The target is the T9SS type A sorting domain-containing protein of Arachidicoccus ginsenosidivorans, possibly a single domain of it.

Target sequence: MIQLKAISSIFSIKAYPNPAHDFVNLHLNGVSSPKGKVFIIDLSGKVIKTQVITATDTKIDMAGLATGVYLLKYADGVHDARFRIIKK

Starting nanobody, numbered sequentially: QVQLVESGGGLVQAGGSLRLSCAASRSTLSGYLIGWYRQAPGKQRELVADIINPGNIDYADSVKGRFTIARDNAKNTAYLQMNSLKPEDTAVYYCNAFSLRLDNSNLWGQGTQVTVSS

All structures and binding effects here are inferred by computation, not measured.

## Round 1

The binder takes D to Q at position 50, N to I at 56 and N to W at 104. Originally, D50 forms a salt bridge with target K73, N56 grazes target V47, and N104 hydrogen-bonds to target R84.

There is reason to expect that these substitutions make binding much weaker, so the starting design remains the parent sequence. Q50 hydrogen-bonds to target K73, I56 meets target V47, and W104 lies against target L71 and R84. However, the pose shifts and binder D58 also loses its salt bridge to K73, which may leave that charge poorly compensated.

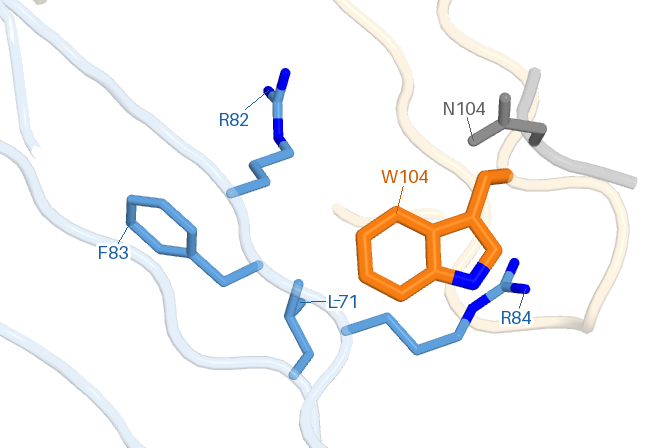
N to W at position 104, with the old side chain overlaid in gray, the new in orange, and target L71, R82, F83 and R84 in blue. Here and below, any dashes link polar atoms that lie close in one sampled model; the description keeps to bonds found in a majority of the models.

## Round 2

The substitution is L to Q at position 100, in CDR3, where leucine rests on target L71.

Under this variant, interaction is predicted to be disfavoured, and the parent stays. The binder adopts a different pose, with Q100 against target A75. A polar amide probably replaces a hydrophobic anchor poorly.

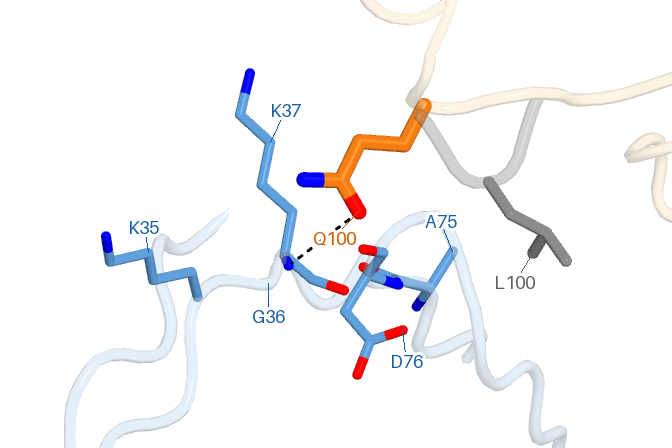
L to Q at position 100, overlaid in the new pose near target K37, A75 and D76.

## Round 3

N to D at position 106 changes a CDR3 residue that only brushes target R82.

In silico, this should leave affinity about the same, and it is not kept. D106 forms a salt bridge with target R82, but the cost of shedding water from both charges may cancel the gain.

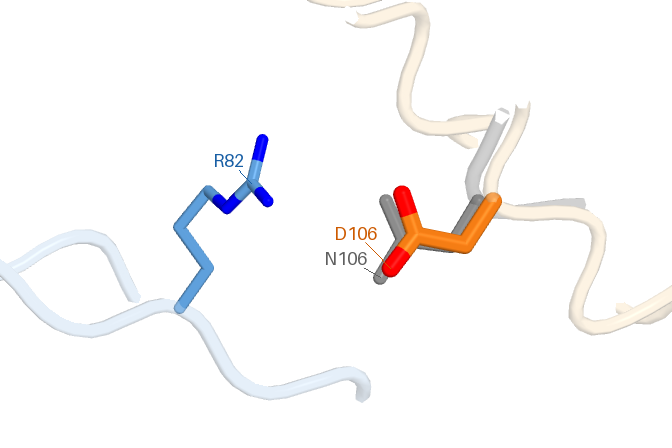
N to D at position 106, beside target R82.

## Round 4

This round combines L to P at position 33, D to N at 58, D to P at 103 and N to D at 106. L33 lies against target K73 and R82, D58 pairs with that lysine, N106 skims that arginine, and D103 has no lasting contact.

Binding is expected to be neither stronger nor weaker, so the parent stands. P33 loses steady contact, N58 and P103 touch the target only lightly, and D106 again pairs with target R82. Gains, including binder Q44 reaching target I10 and F11, may offset the losses.

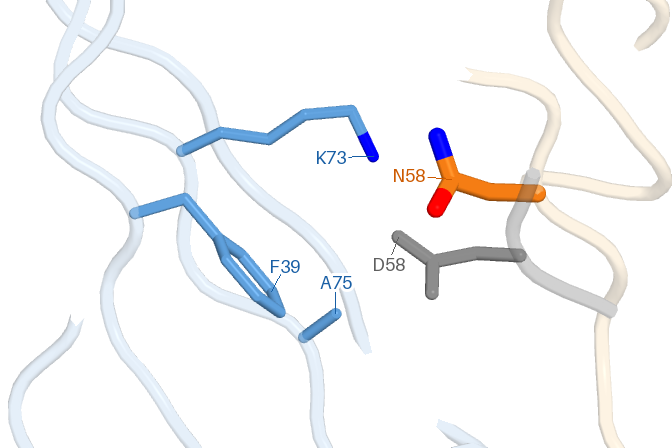
D to N at position 58, near target F39, K73 and A75.

## Round 5

The substitutions are L to I at position 33, D to S at 50, L to W at 100 and D to N at 103. L33 contacts target K73 and R82, D50 pairs with K73, L100 touches target L71, and D103 lacks a steady partner.

Modelled interaction is essentially unaffected, and none is retained. W100 spreads across target I41, D42, L43, V69, L71 and R84, while I33 meets target L71 and K73. S50 offers that lysine only a hydrogen bond, so the lost salt bridge may cancel the added packing.

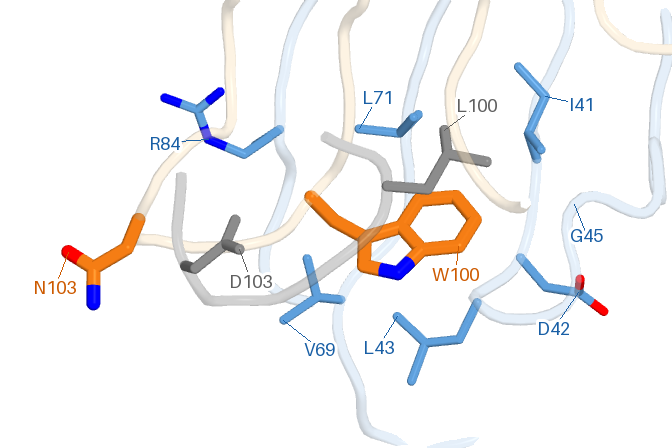
L to W at position 100 and D to N at 103, with target I41, L43, V69, L71 and R84.

## Round 6

N to Y at position 56 replaces a CDR2 residue that scarcely reaches target V47.

In silico, this should raise affinity, and the variant becomes the parent sequence. Y56 nestles against target F39, I41, V47 and K73, and hydrogen-bonds to the lysine. Tyrosine seems suited to this mixed patch, with a ring to cover hydrophobic surface and a hydroxyl for the neighbouring charge.

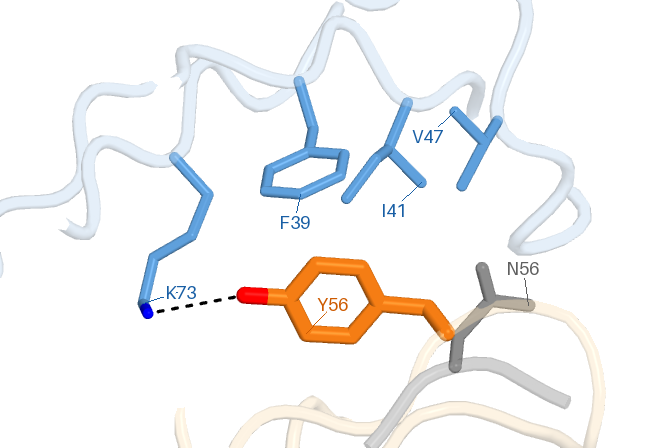
N to Y at position 56, among target F39, I41, V47 and K73.

## Round 7

The binder takes N to T at position 53, Y to N at 56, S to N at 99 and R to L at 101. Y56 covers its new patch, N53 hydrogen-bonds to the backbone of target G45, and the S99 and R101 backbones bond to target R84.

There is reason to expect much weaker binding, so the parent is unchanged. N56 retains only target V47, T53 and N99 make glancing contacts, and L101 meets target L43. Removing the tyrosine probably contributes, alongside the lost hydrogen bonds.

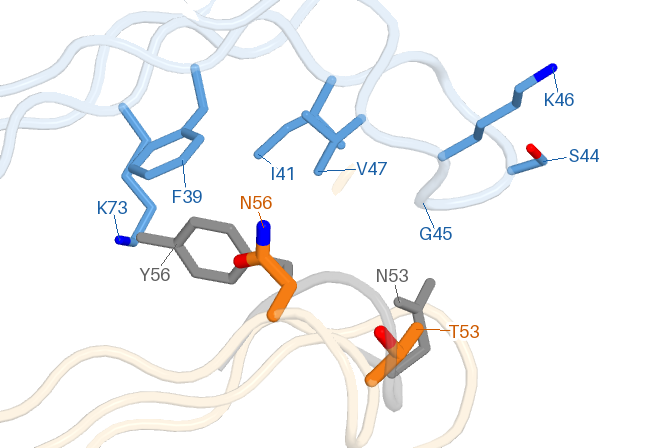
Y to N at position 56 and N to T at 53, near target F39, I41, G45, V47 and K73.

## Round 8

L to V at position 102 shortens a CDR3 side chain lying on target V69 and I86.

Under this variant, predicted interaction is about the same, and leucine stays. V102 merely grazes target R84, suggesting that the two hydrophobic contacts contribute little.

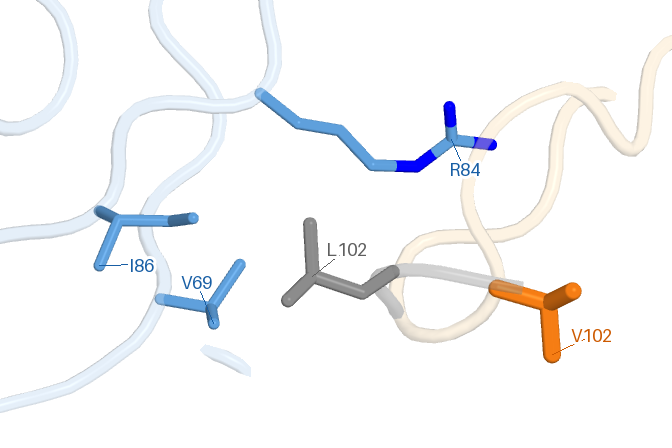
L to V at position 102, with target V69, R84 and I86.

## Round 9

This round makes I to L at position 52, L to V at 102 and S to N at 105. I52 sits on target I41 and G45, L102 on target V69 and I86, and the S105 backbone hydrogen-bonds to target R84.

In silico, these should raise affinity, and all three enter the parent sequence. L52 moves to target L43, while V102 and N105 make little or no contact. Binder L33 gains target L71, and the binder's L47 backbone bonds to target D80. The benefit may come from this broader resettling.

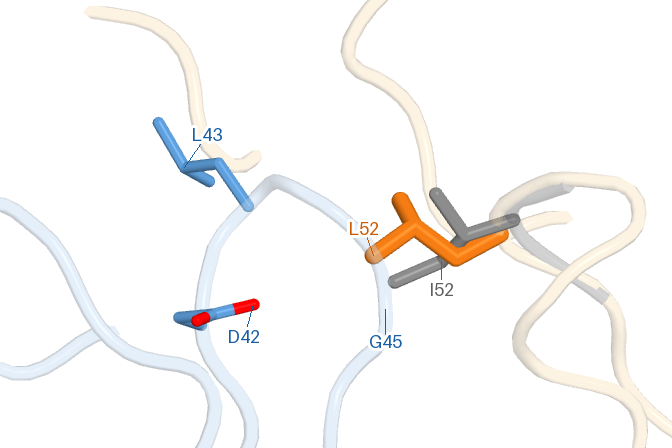
I to L at position 52, overlaid near target D42, L43 and G45.

## Round 10

The substitutions are N to V at position 53, S to T at 99 and V to T at 102. N53 now hydrogen-bonds to the backbone of target L43 and S44, while S99 and V102 brush target R84.

Binding is expected to be much weaker, and the set is dropped. The pose shifts, V53 only skims target G45, and neither threonine gains a contact. Valine's side chain cannot hydrogen-bond, which plausibly loosens the hold on the target loop.

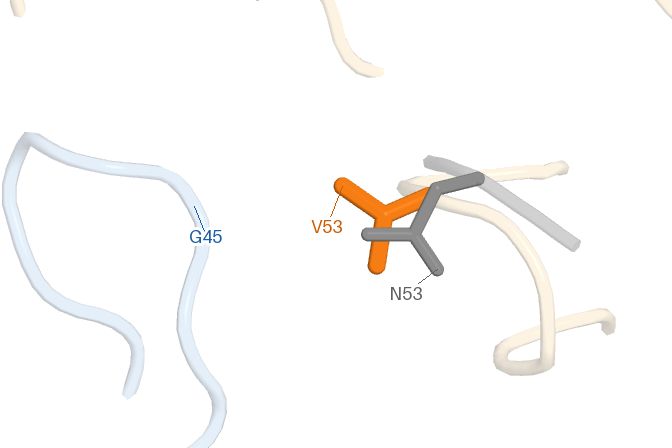
N to V at position 53, overlaid beside target G45.

## Round 11

F to Y at position 98 adds a hydroxyl to a CDR3 ring seated against target L71, R82, F83 and R84.

Interaction is predicted to be strongly disfavoured, so the parent keeps phenylalanine. Y98 holds only target R82, and binder L33 loses target L71. In this setting, the hydroxyl may be hard to accommodate without displacing the ring.

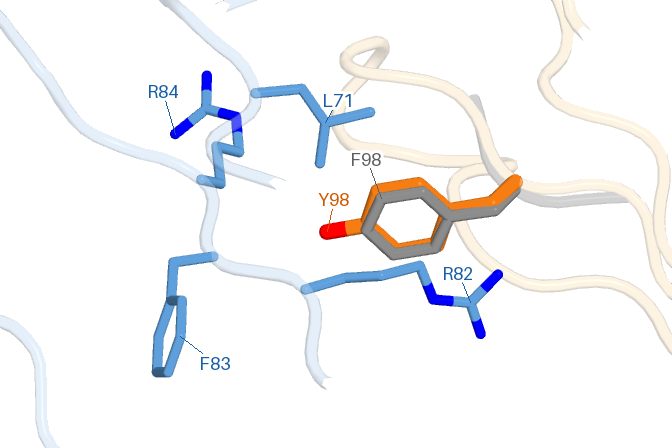
F to Y at position 98, overlaid with target L71, R82, F83 and R84.

## Round 12

L to I at position 52 restores the starting residue where leucine touches target L43.

In silico, this should lower affinity, and leucine stays. I52 returns to target I41 and G45, the pose shifts, and the contacts that binder L33 and L47 gained in round 9 disappear. This supports a role for L52 in that round, perhaps because side-chain branching steers the pose.

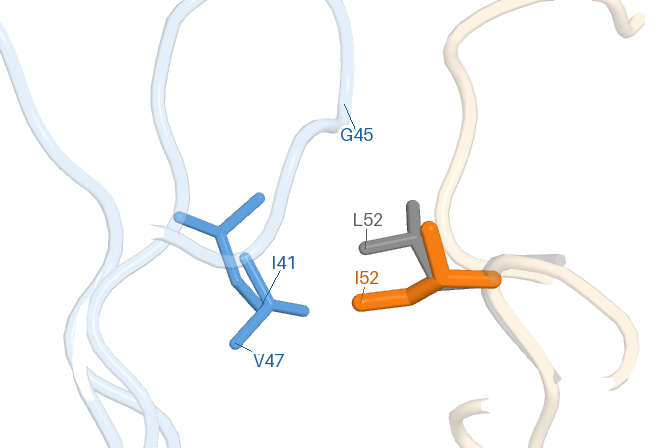
L to I at position 52, overlaid near target I41, G45 and V47.

## Round 13

N to Y at position 53 replaces the amide bonded to the backbone of target L43 and S44.

There is reason to expect that this makes binding much weaker, and it is not kept. Y53 hardly reaches target S44, and binder F98 and L100 lose their packing against target R84. A compact amide seems to fit this loop better than a bulky ring.

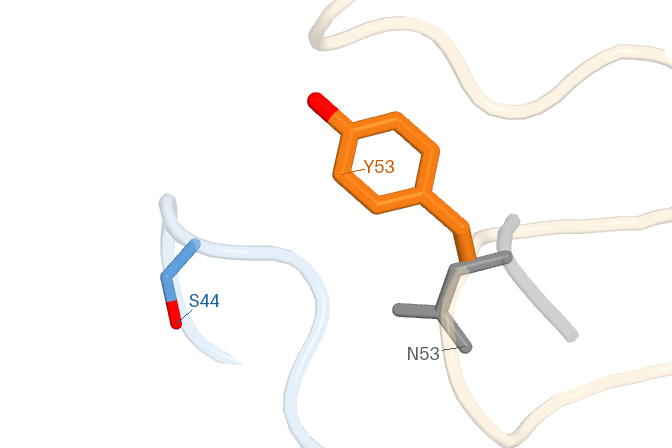
N to Y at position 53, overlaid beside target S44.

## Round 14

The binder takes L to G at position 33, L to I at 52, Y to N at 56 and N to D at 106. On the target, these positions respectively touch L71, L43, the patch around I41 and K73, and R82.

Computed interaction is strongly disfavoured, and the parent stands. No reliable binding arrangement emerges, so contacts cannot explain the result.

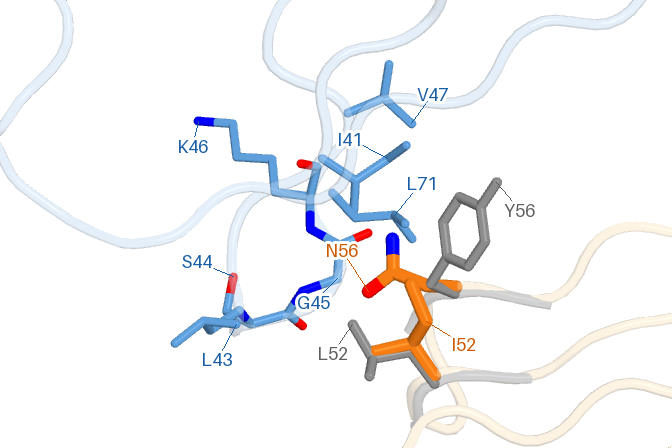
Y to N at position 56 and L to I at 52, laid onto the parent's pose near target I41, L43 and V47.

## Round 15

This round combines L to F at position 52, Y to L at 56 and S to T at 99. L52 touches target L43, Y56 covers target I41, G45, V47 and K73, and S99 grazes target R84.

In silico, these should lower affinity, so none carries forward. F52 meets target G45 and L71, and T99 remains peripheral. L56 keeps only target I41, suggesting that hydrophobicity alone cannot replace tyrosine's reach and hydrogen bond.

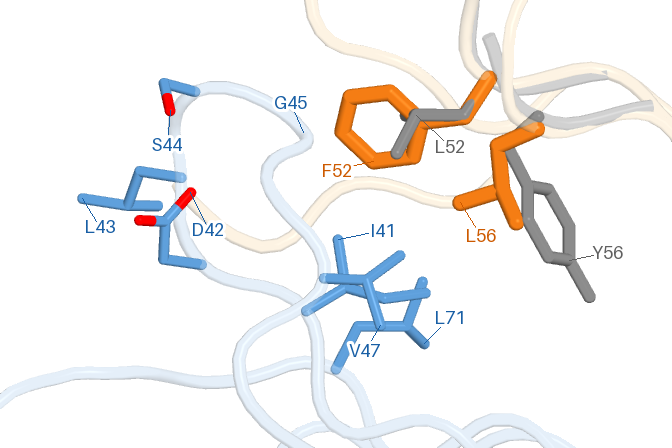
Y to L at position 56 and L to F at 52, overlaid near target I41, G45, V47 and L71.

## Round 16

The substitutions are L to F at position 33, N to Q at 53, Y to N at 56 and L to F at 100. L33 touches target L71, N53 bonds to the target loop, Y56 covers its patch, and L100 contacts target L43, L71 and R84.

Much weaker binding is expected, and the parent remains. F33 meets target I41, and F100 spans target I41 to L43 and V69 to L71. Q53 and N56 make only faint contacts, so the extra CDR3 packing apparently cannot compensate for a loosened CDR2.

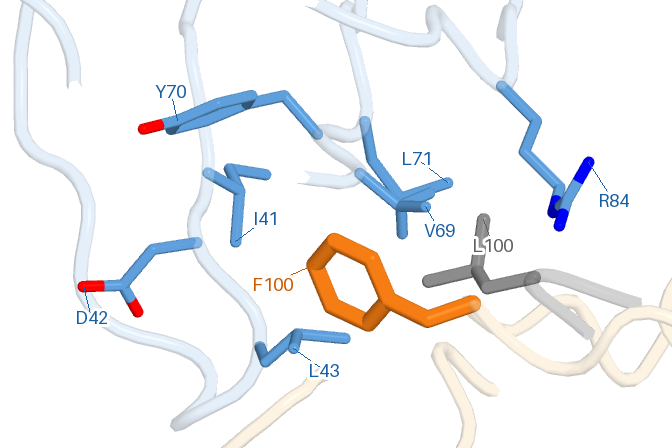
L to F at position 100, with target I41, L43, V69, Y70, L71 and R84.

## Round 17

The binder takes L to I at position 52, F to Y at 98, L to W at 100 and N to D at 106. L52 touches target L43, and F98 covers target L71 and R82 to R84. L100 contacts target L43, L71 and R84, while N106 hydrogen-bonds to target R82.

Under this variant, interaction is predicted to be favoured, and all four are kept. In a shifted pose, W100 lies across target I41, D42, G45, Y70 and L71. It hydrogen-bonds to the D42 backbone and, through its own backbone, to target R84. I52 meets target I41 and G45, Y98 rests on target R82, and D106 forms a salt bridge with that arginine.

Alone, I52 and Y98 each lower predicted affinity, and D106 is neutral in an earlier parent. The substitutions therefore seem to depend on one another, perhaps by making room for tryptophan, but none can take sole credit.

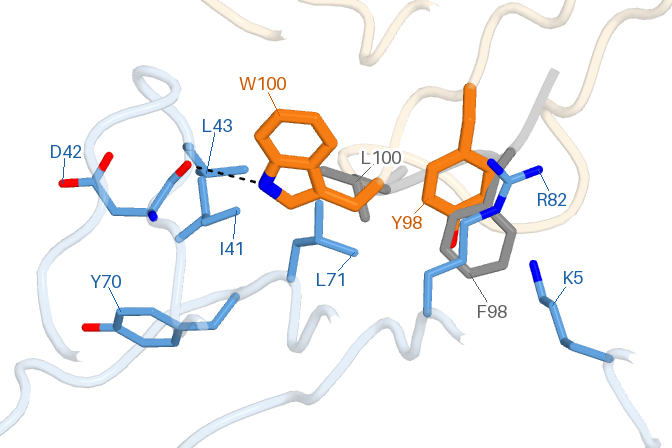
L to W at position 100 and F to Y at 98, with target I41, D42, Y70, L71 and R82.

## The resulting design

The round 17 variant is the best overall, with predicted binding far better than the starting design's. It carries Y56, Y98, W100, V102, N105 and D106, with position 52 back at isoleucine.

Final sequence: QVQLVESGGGLVQAGGSLRLSCAASRSTLSGYLIGWYRQAPGKQRELVADIINPGYIDYADSVKGRFTIARDNAKNTAYLQMNSLKPEDTAVYYCNAYSWRVDNNDLWGQGTQVTVSS

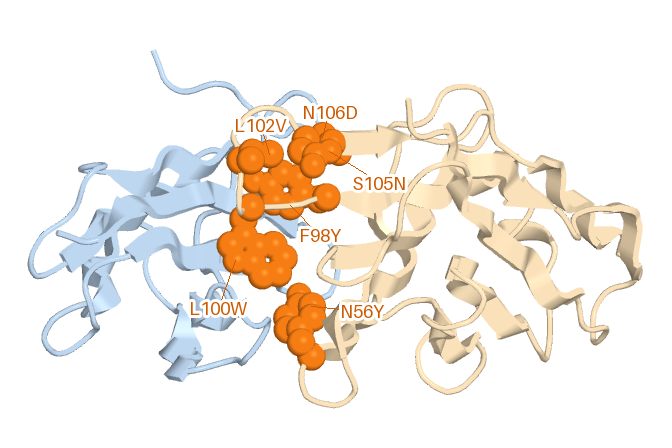
The final complex, with the target pale blue, the binder pale orange, and side chains that differ from the start as orange spheres.

## What the target wants

The predictions favour aromatic cover for the target's hydrophobic strands. The clearest case is tyrosine at binder position 56, over target F39, I41 and nearby V47, with a hydrogen bond to target K73. Position 100 suits a hydrophobic side chain against target L71, although tryptophan accompanies a gain in only one combination. Position 52 suits an aliphatic residue and 98 an aromatic one, chosen together with 100: L52 and F98 with leucine, or I52 and Y98 with tryptophan.

Around this core, the favoured design has N53 bonded to the target's loop backbone, and D50, D103 and D106 paired with target K73, R84 and R82 respectively. Framework Y37, L47 and D61 hold the region around target G77 and D80. An added salt bridge need not help by itself, and position 102 tolerates shortening to valine.

The predictions argue against replacing binder Y56 or N53, placing a polar amide at 100, or stripping target K73 of both acidic partners.